# Edits to a minibinder against a rosid UBC core domain

The binder covered a surface where an exposed β-strand of the target ran beside a helix. The strand offered backbone hydrogen bonds, the helix presented a largely hydrophobic face, and nearby loops added aromatic and acidic side chains. The target was a UBC core domain-containing protein from rosids.

Target sequence: MEISEHSVQKKSAPSGSKTDWEGGYFPLTLNFSEEYPSKPPKCKFPNGFFHPNVYPSGIVCLSILSERGGWRPSITVKQILVGIQDLLDQPNATDAAQTEGHQLYVSNPNEYRKRVQQQVLQYPQSL

Starting binder, 64 residues: QVTISATAILVPGNERITILFPMAGGRVAVVPLKDGPDETEEENREHDREAAEALRQALREARQ

Modelled complex:
């Protein structure tokens, strides 16, 4: 009698390999002027927020939020939020809005990840 | 003349984002980015329209 042993070692690894930003609850302010929708809203994370495409002031650098770039009056609030959420996970390496975040993202990915994880701890769900 | 400020909490990888609009009476509007698996494309478009309409109405009221 032969017994077939199937050892399926599925490690209960966290699914966080998709994004190091997981677990963070990041406040975002959207300011719509009287000229909206002709002009995009100004979207800001907190001052000093760490991300390659966020200015030190917290202003988000993204083409769909640029009057001279890809803003179109038909862009919805949902599309803006999807765009910013995607940007967190997929920085644009060609648009350096802050020097340190951009340099770490491009040249030192292990330290970039560490800084992202440190920031995530600063933004827990109950904020 | 008046700027409308809305706030959201972004959680990377989530399919929902809640936006708070300052409106008369302190009411808020919620904009789900992607609803549960039981929602149709039509239901998702309706949520988009509701969020856009709430914003446009808030801007109109601020101008009056």
């Amino acid at each position: 009698m032969e017994i077939s042993e199937h050892s399926v070692q599925k490690k209960s690894a966290p699914s966080g390999s998709k994004t190091d930003w997981e677990g963070g609850y990041f406040p975002l302010t959207l300011n719509f002027s009287e000229e909206y929708p002709s002009k995009p809203p100004k979207c800001k994370f907190p001052n000093g927020f760490f991300h390659p495409n966020v200015y030190p002031s917290g202003i988000v650098c993204l083409s769909i939020l640029s009057e001279r770039g890809g803003w179109r009056p038909s862009i919805t609030v949902k599309q803006i939020l999807v765009g910013i959420q995607d940007l967190l996970d997929q920085p644009n390496a060609t648009d350096a809005a802050q020097t340190e975040g951009h340099q770490l993202y491009v040249s030192n990915p292990n330290e970039y990840r560490k800084r992202v994880q440190q920031q995530v701890l600063q933004y827990p769900q109950s904020l | 003349q008046v700027t409308i400020s809305a706030t959201a909490i972004l959680v990377p990888g989530n399919e929902r984002i809640t936006i708070l609009f300052p409106m008369a009476g302190g009411r808020v509007a919620v904009v789900p980015l992607k609803d549960g698996p039981d929602e149709t494309e039509e239901e998702n478009r309706e949520h988009d329209r509701e969020a856009a309409e709430a914003l446009r109405q808030a801007l109109r009221e601020a101008r009056q």

All structures and outcomes described here were predicted by computation, and none was checked by experiment.

In the starting complex, I4, A6, A8 and L10 of the binder's first strand paired through their backbones with target F32, L30, L28 and F26, respectively. Its second and third strands lay against the target helix, while its own helix reached target F32, Y36 and K78. Each mutant was made from, and compared with, the working design, meaning the best sequence up to that point.

## Mutant 1: L33D

L33D left the binder with weaker predicted binding. On the binder's third strand, L33 had rested against L81 and V82 of the target helix, whereas aspartate only grazed target K78. Binder T3 also lost contact with target N31, and binder L10 with target Q85. A short, charged side chain was probably a poor cover for this hydrophobic patch. The edit was dropped.

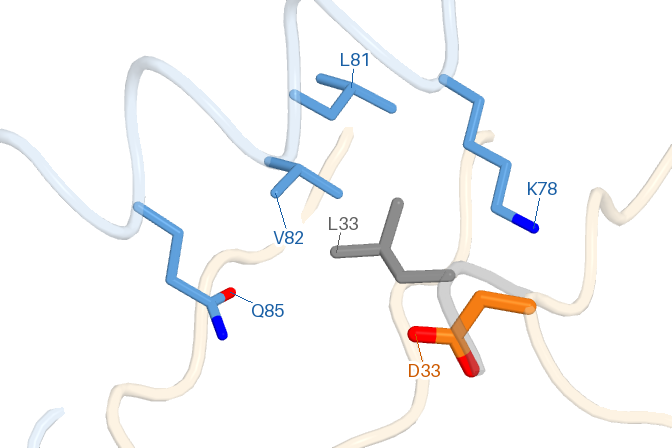
L33D near target K78, L81, V82 and Q85, with the old side chain in gray, the new one in orange and target residues in blue. Dashes in these pictures mark polar contacts in a single prediction; the description keeps to bonds found in a majority of the models.

## Mutant 2: I4R and V11L

Together, I4R and V11L amounted to a large predicted loss for binding. Both lay in the binder's first strand, where I4 had paired with target F32 and V11 had touched target Y25. The mutant could not be placed reliably on the target, so its contacts offered no explanation, and neither edit could be blamed alone. Both were discarded.

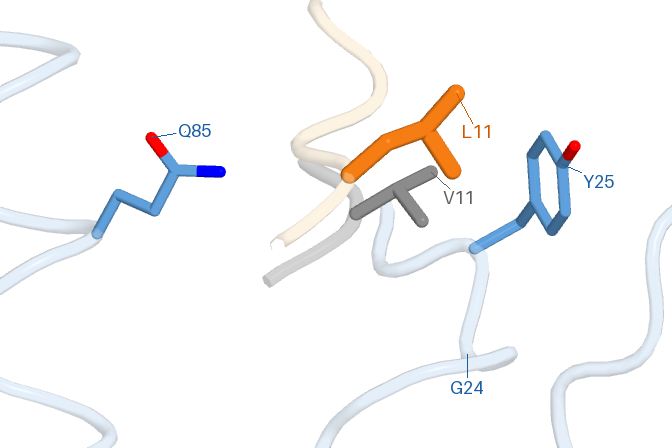
V11L beside target G24, Y25 and Q85.

## Mutant 3: T3E

The modelled complex with the T3E variant was about as tight as that with the working design. Binder T3, early in the first strand, had leaned on target N31, while glutamate brushed target N31, F32 and S33. The threonine contact therefore appeared to contribute little. The working design stayed as it was.

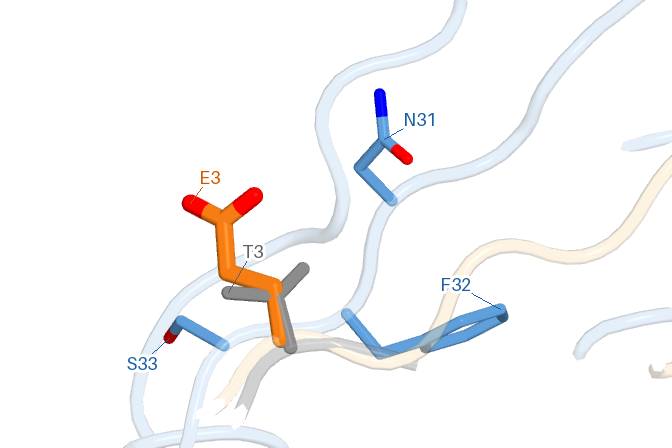
T3E beside target N31, F32 and S33.

## Mutant 4: I9E

With I9E, binding was expected to decrease relative to the working design. In the binder's first strand, I9 had lain against the rings of target Y25 and P27. No dependable arrangement emerged for the mutant, but a carboxylate would plausibly suit those rings less well than a branched hydrocarbon. Isoleucine was retained.

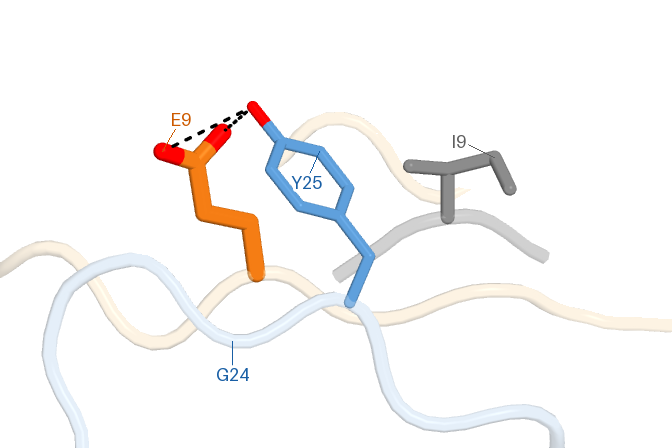
I9E near target G24 and Y25, with the old binder laid onto the new pose.

## Mutant 5: I9R and L10F

I9R with L10F was predicted to reduce affinity sharply. Next to binder I9 and its contacts with target Y25 and P27, binder L10 had paired with target F26 and nestled among target F45, I84, Q85 and L88. The mutant's position on the target was uncertain. Phenylalanine may have crowded that pocket, or arginine may have served poorly against the rings, but the effects could not be separated. Neither edit was kept.

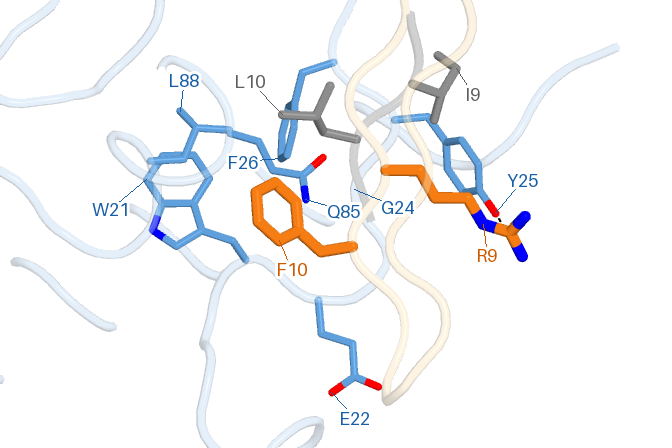
I9R and L10F among target W21, E22, G24, Y25, F26, Q85 and L88, with the old binder laid onto the new pose.

## Mutant 6: T3Y and L55M

After T3Y and L55M, computed affinity held roughly steady. Tyrosine in the binder's first strand touched target S33 in place of N31, and methionine in the binder's helix met target F32 and Y36, as leucine had. The edits could each have been neutral or could have offset one another. The pair was not carried forward.

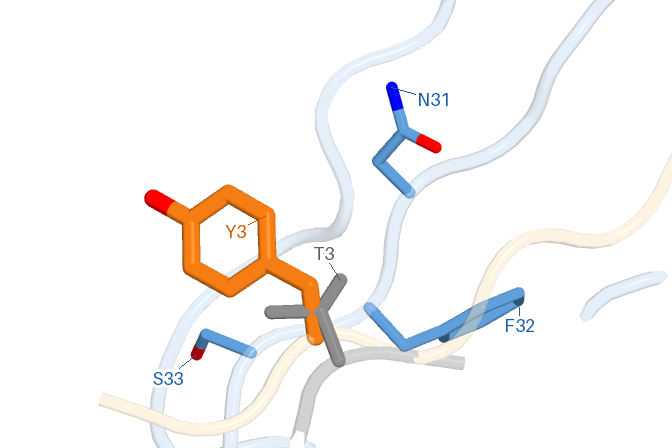
T3Y beside target N31, F32 and S33.

## Mutant 7: A8L

A8L left the design a far weaker binder in the prediction. Binder A8 sat within the paired stretch of the first strand, hydrogen-bonded to the backbone of target L28. With leucine, no trustworthy bound structure was obtained. The likeliest reading was that the site had room for a methyl group but not for a branched side chain. Alanine stayed.

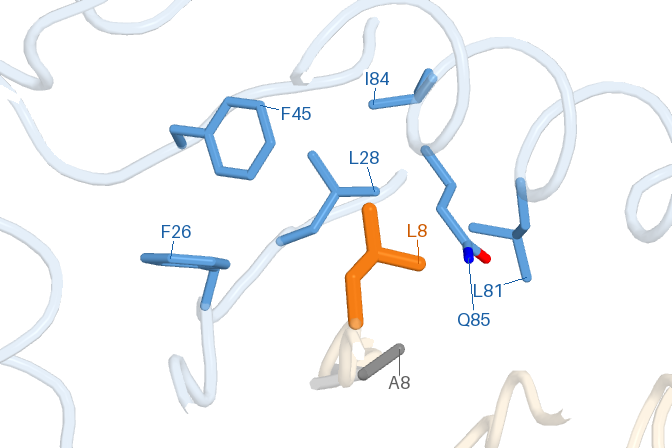
A8L among target F26, L28, F45, L81, I84 and Q85, with the old binder superimposed on the new pose.

## Mutant 8: D35T

D35T was a large predicted gain for binding. In the loop after the binder's third strand, D35 had made no lasting contact with the target, whereas threonine settled against target K78 and V82. New backbone hydrogen bonds joined binder V11 to target Q85 and binder K34 to target K78, and binder I19 reached target L30. In exchange, binder L33 left target L81 and V82, and binder T3 left target N31.

Threonine is uncharged and carries a methyl group, which probably let the loop approach the hydrophobic helix face without the cost of stripping water from a carboxylate. The scattered changes suggested that the binder had also shifted its seating. This mutant became the working design.

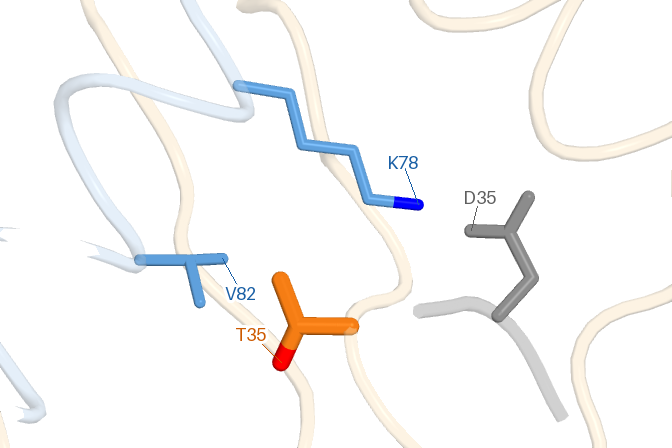
D35T beside target K78 and V82, with the old binder superimposed on the new pose.

## Mutant 9: L55M

The L55M variant was modelled to bind less tightly than the working design. From the binder's helix, both side chains touched target F32 and Y36, so the contacts did not explain the loss. The same edit had been tolerated in mutant 6, alongside T3Y and without D35T, so its effect may have depended on the surrounding sequence. Leucine was retained.

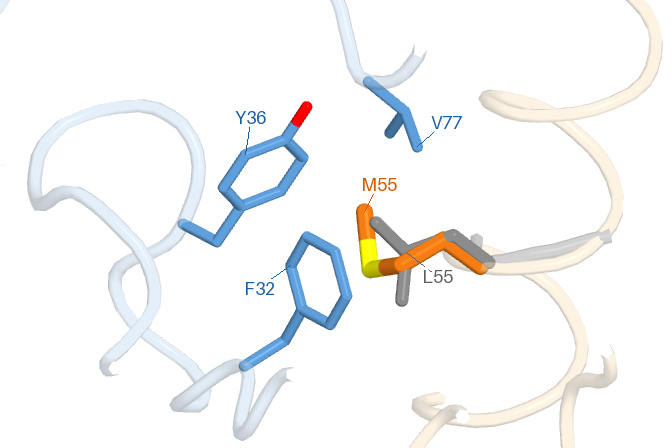
L55M near target F32, Y36 and V77.

## Mutant 10: L59F

With L59F, binding was expected to increase. Late in the binder's helix, L59 had only skimmed target F32, S33 and E34, and phenylalanine made firm contact with those same residues. The larger ring probably filled a gap, outweighing the loss of backbone pairing between binder V2 and target E34. L59F joined D35T in the working design.

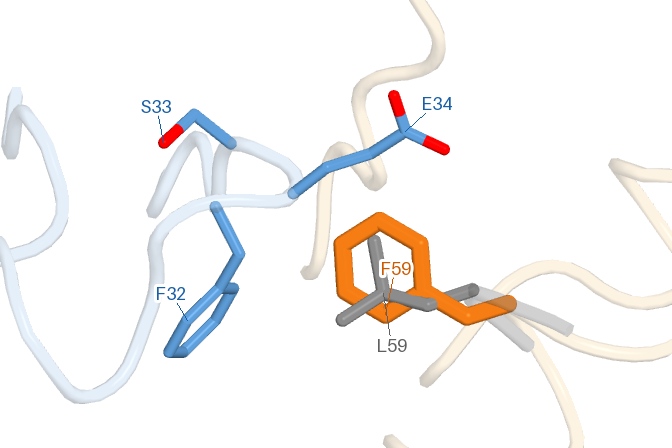
L59F beside target F32, S33 and E34.

## Mutant 11: E39W

E39W was predicted to leave affinity about where it was. Binder E39, in a loop, had formed a salt bridge with target K78, and tryptophan lay against that lysine instead. Either the new contact compensated, or the salt bridge was worth little, as is common for ion pairs exposed to water. The edit was not adopted.

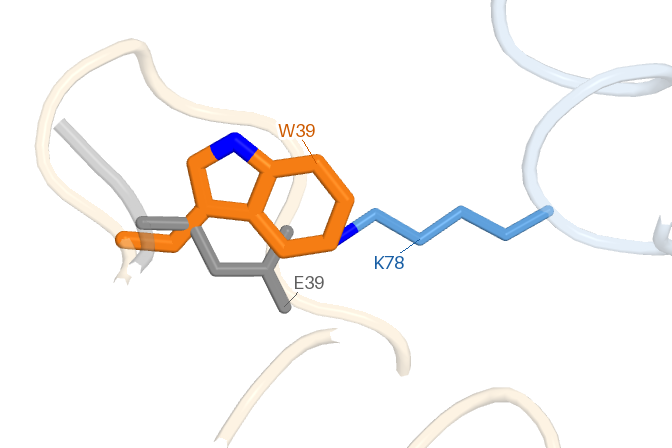
E39W beside target K78.

## Mutant 12: A6Q

As a result of A6Q, computed affinity fell steeply. This first-strand position kept its backbone pairing with target L30, but binder I19 lost contact with that residue. Binder L10 traded target Q85 for L81, and the hydrogen bond from binder V11 to target Q85 disappeared. A longer, polar side chain beside hydrophobic target residues seemed to disturb the fit well along the strand. The edit was rejected.

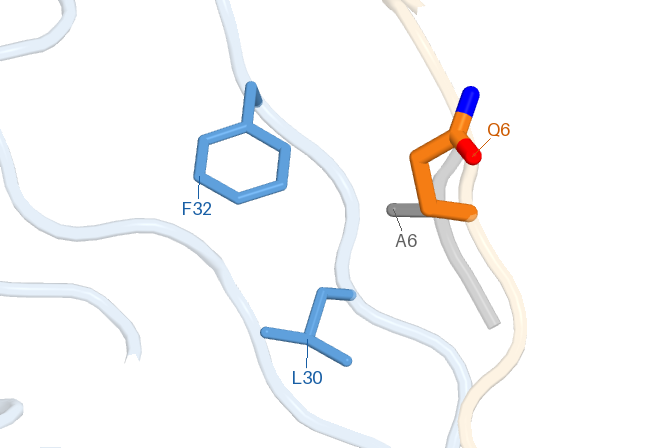
A6Q beside target L30 and F32.

## Mutant 13: A8K

A8K left the binder with much weaker predicted binding. The first strand's backbone pairing with target L28 was lost, and lysine made only glancing contact with target Y25, F26, L28 and L81. Binder L10 exchanged target L28 for L88, and binder V11 lost its hydrogen bond to target Q85. Since uncharged leucine had also fared badly here, size was a likelier common cause than charge. Alanine again stayed.

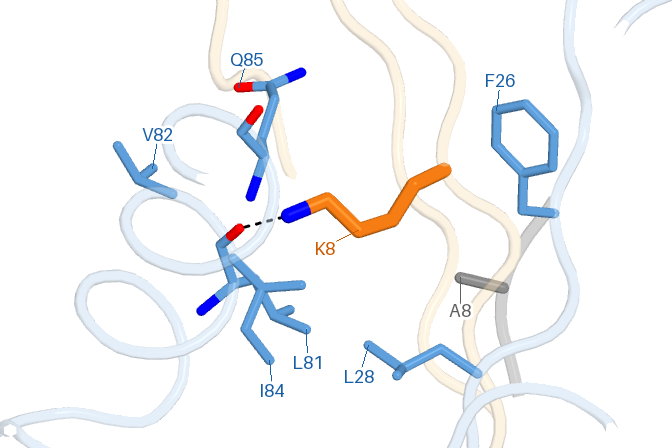
A8K among target F26, L28, L81, V82, I84 and Q85.

## Mutant 14: R63K

R63K made little difference to predicted binding. At the end of the binder's helix, lysine preserved arginine's salt bridge with target E34 and also rested against that residue, while binder A51 lost contact with target V77. Either positive side chain apparently served. The working design kept arginine.

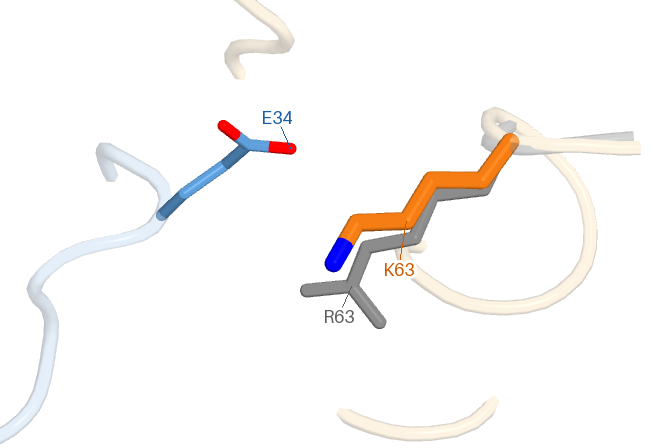
R63K beside target E34.

## Mutant 15: D48W

The modelled complex with the D48W variant was far less tight than that with the working design. D48 in the binder's helix, originally salt-bridged to target K78, by this stage touched and hydrogen-bonded to target T76. Tryptophan gave that up and spread over target V77, K78 and L81. Binder V2 regained its pairing with target E34, but binder I19, K34 and A51 lost their respective links to target L30, K78 and V77. The bulky ring probably made its own contacts at its neighbors' expense, and it was not kept.

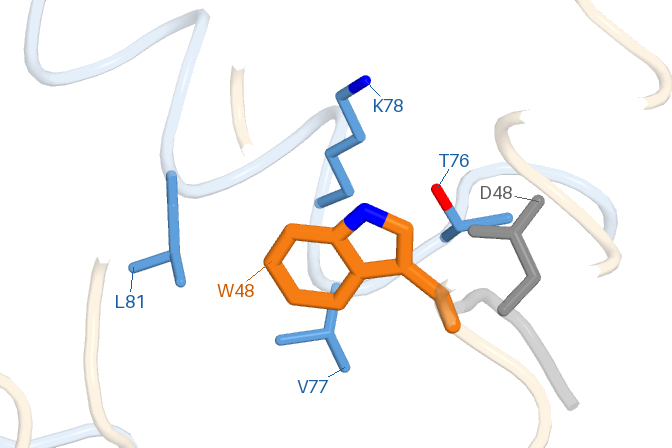
D48W near target T76, V77, K78 and L81.

## Mutant 16: V11D and E39V

With V11D and E39V together, binding was expected to increase. At the end of the binder's first strand, aspartate kept valine's contact with target Y25 and its backbone hydrogen bond to target Q85. At binder loop position 39, valine gave up the salt bridge and scarcely reached target K78.

Elsewhere, binder A8 met target L81, binder P12 met target Q85, and binder N14 hydrogen-bonded to target Y25, although binder I19 left target L30. The gain may have come from this closer fit around the end of the first strand, but neither edit could be credited alone. Both were carried forward.

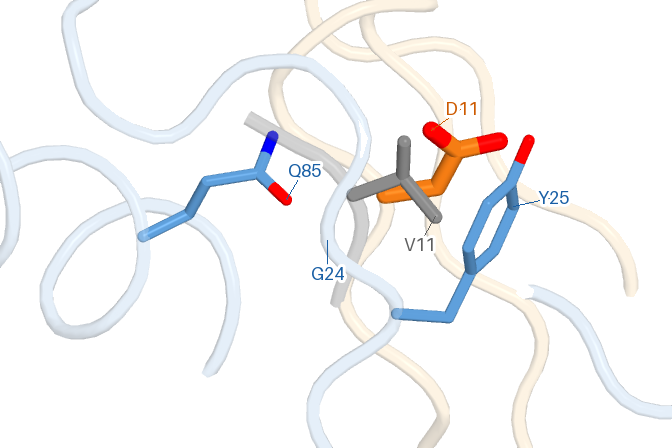
V11D beside target G24, Y25 and Q85.

## The final design

The best design overall carried V11D, D35T, E39V and L59F. It was predicted to bind far better than the starting binder, and its interface was modelled with confidence.

Final sequence: QVTISATAILDPGNERITILFPMAGGRVAVVPLKTGPDVTEEENREHDREAAEALRQAFREARQ

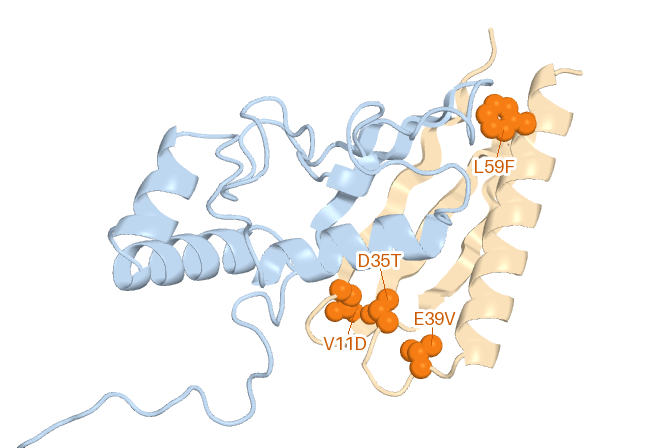
The whole final complex, with the target in pale blue, the binder in pale orange and the side chains that differ from the start as orange spheres.

## What this target wants from a binder

The predictions favored a binder strand paired with target F26 through F32 by way of binder positions 4, 6, 8 and 10. Alanine was preferred at 6 and 8, where every larger side chain tried was very costly. Isoleucine at 9 covered target Y25 and P27, and leucine at 10 reached toward target F45 and I84. Position 3 was more forgiving.

Against the target helix, the predictions favored a small, uncharged threonine at binder position 35 and aspartate at 48, next to target T76. Leucine was preferred to aspartate at binder position 33, while aspartate at 11 and valine at 39 were supported only as a pair. Near target F32, E34 and Y36, the binder's helix did best with leucine at 55 and phenylalanine at 59, and either arginine or lysine served at 63.

The edits to avoid, by these predictions, were added bulk at binder positions 6, 8 and 48, and negative charge in place of the hydrophobic side chains at 9 and 33. The combinations I4R with V11L and I9R with L10F were also strongly disfavored.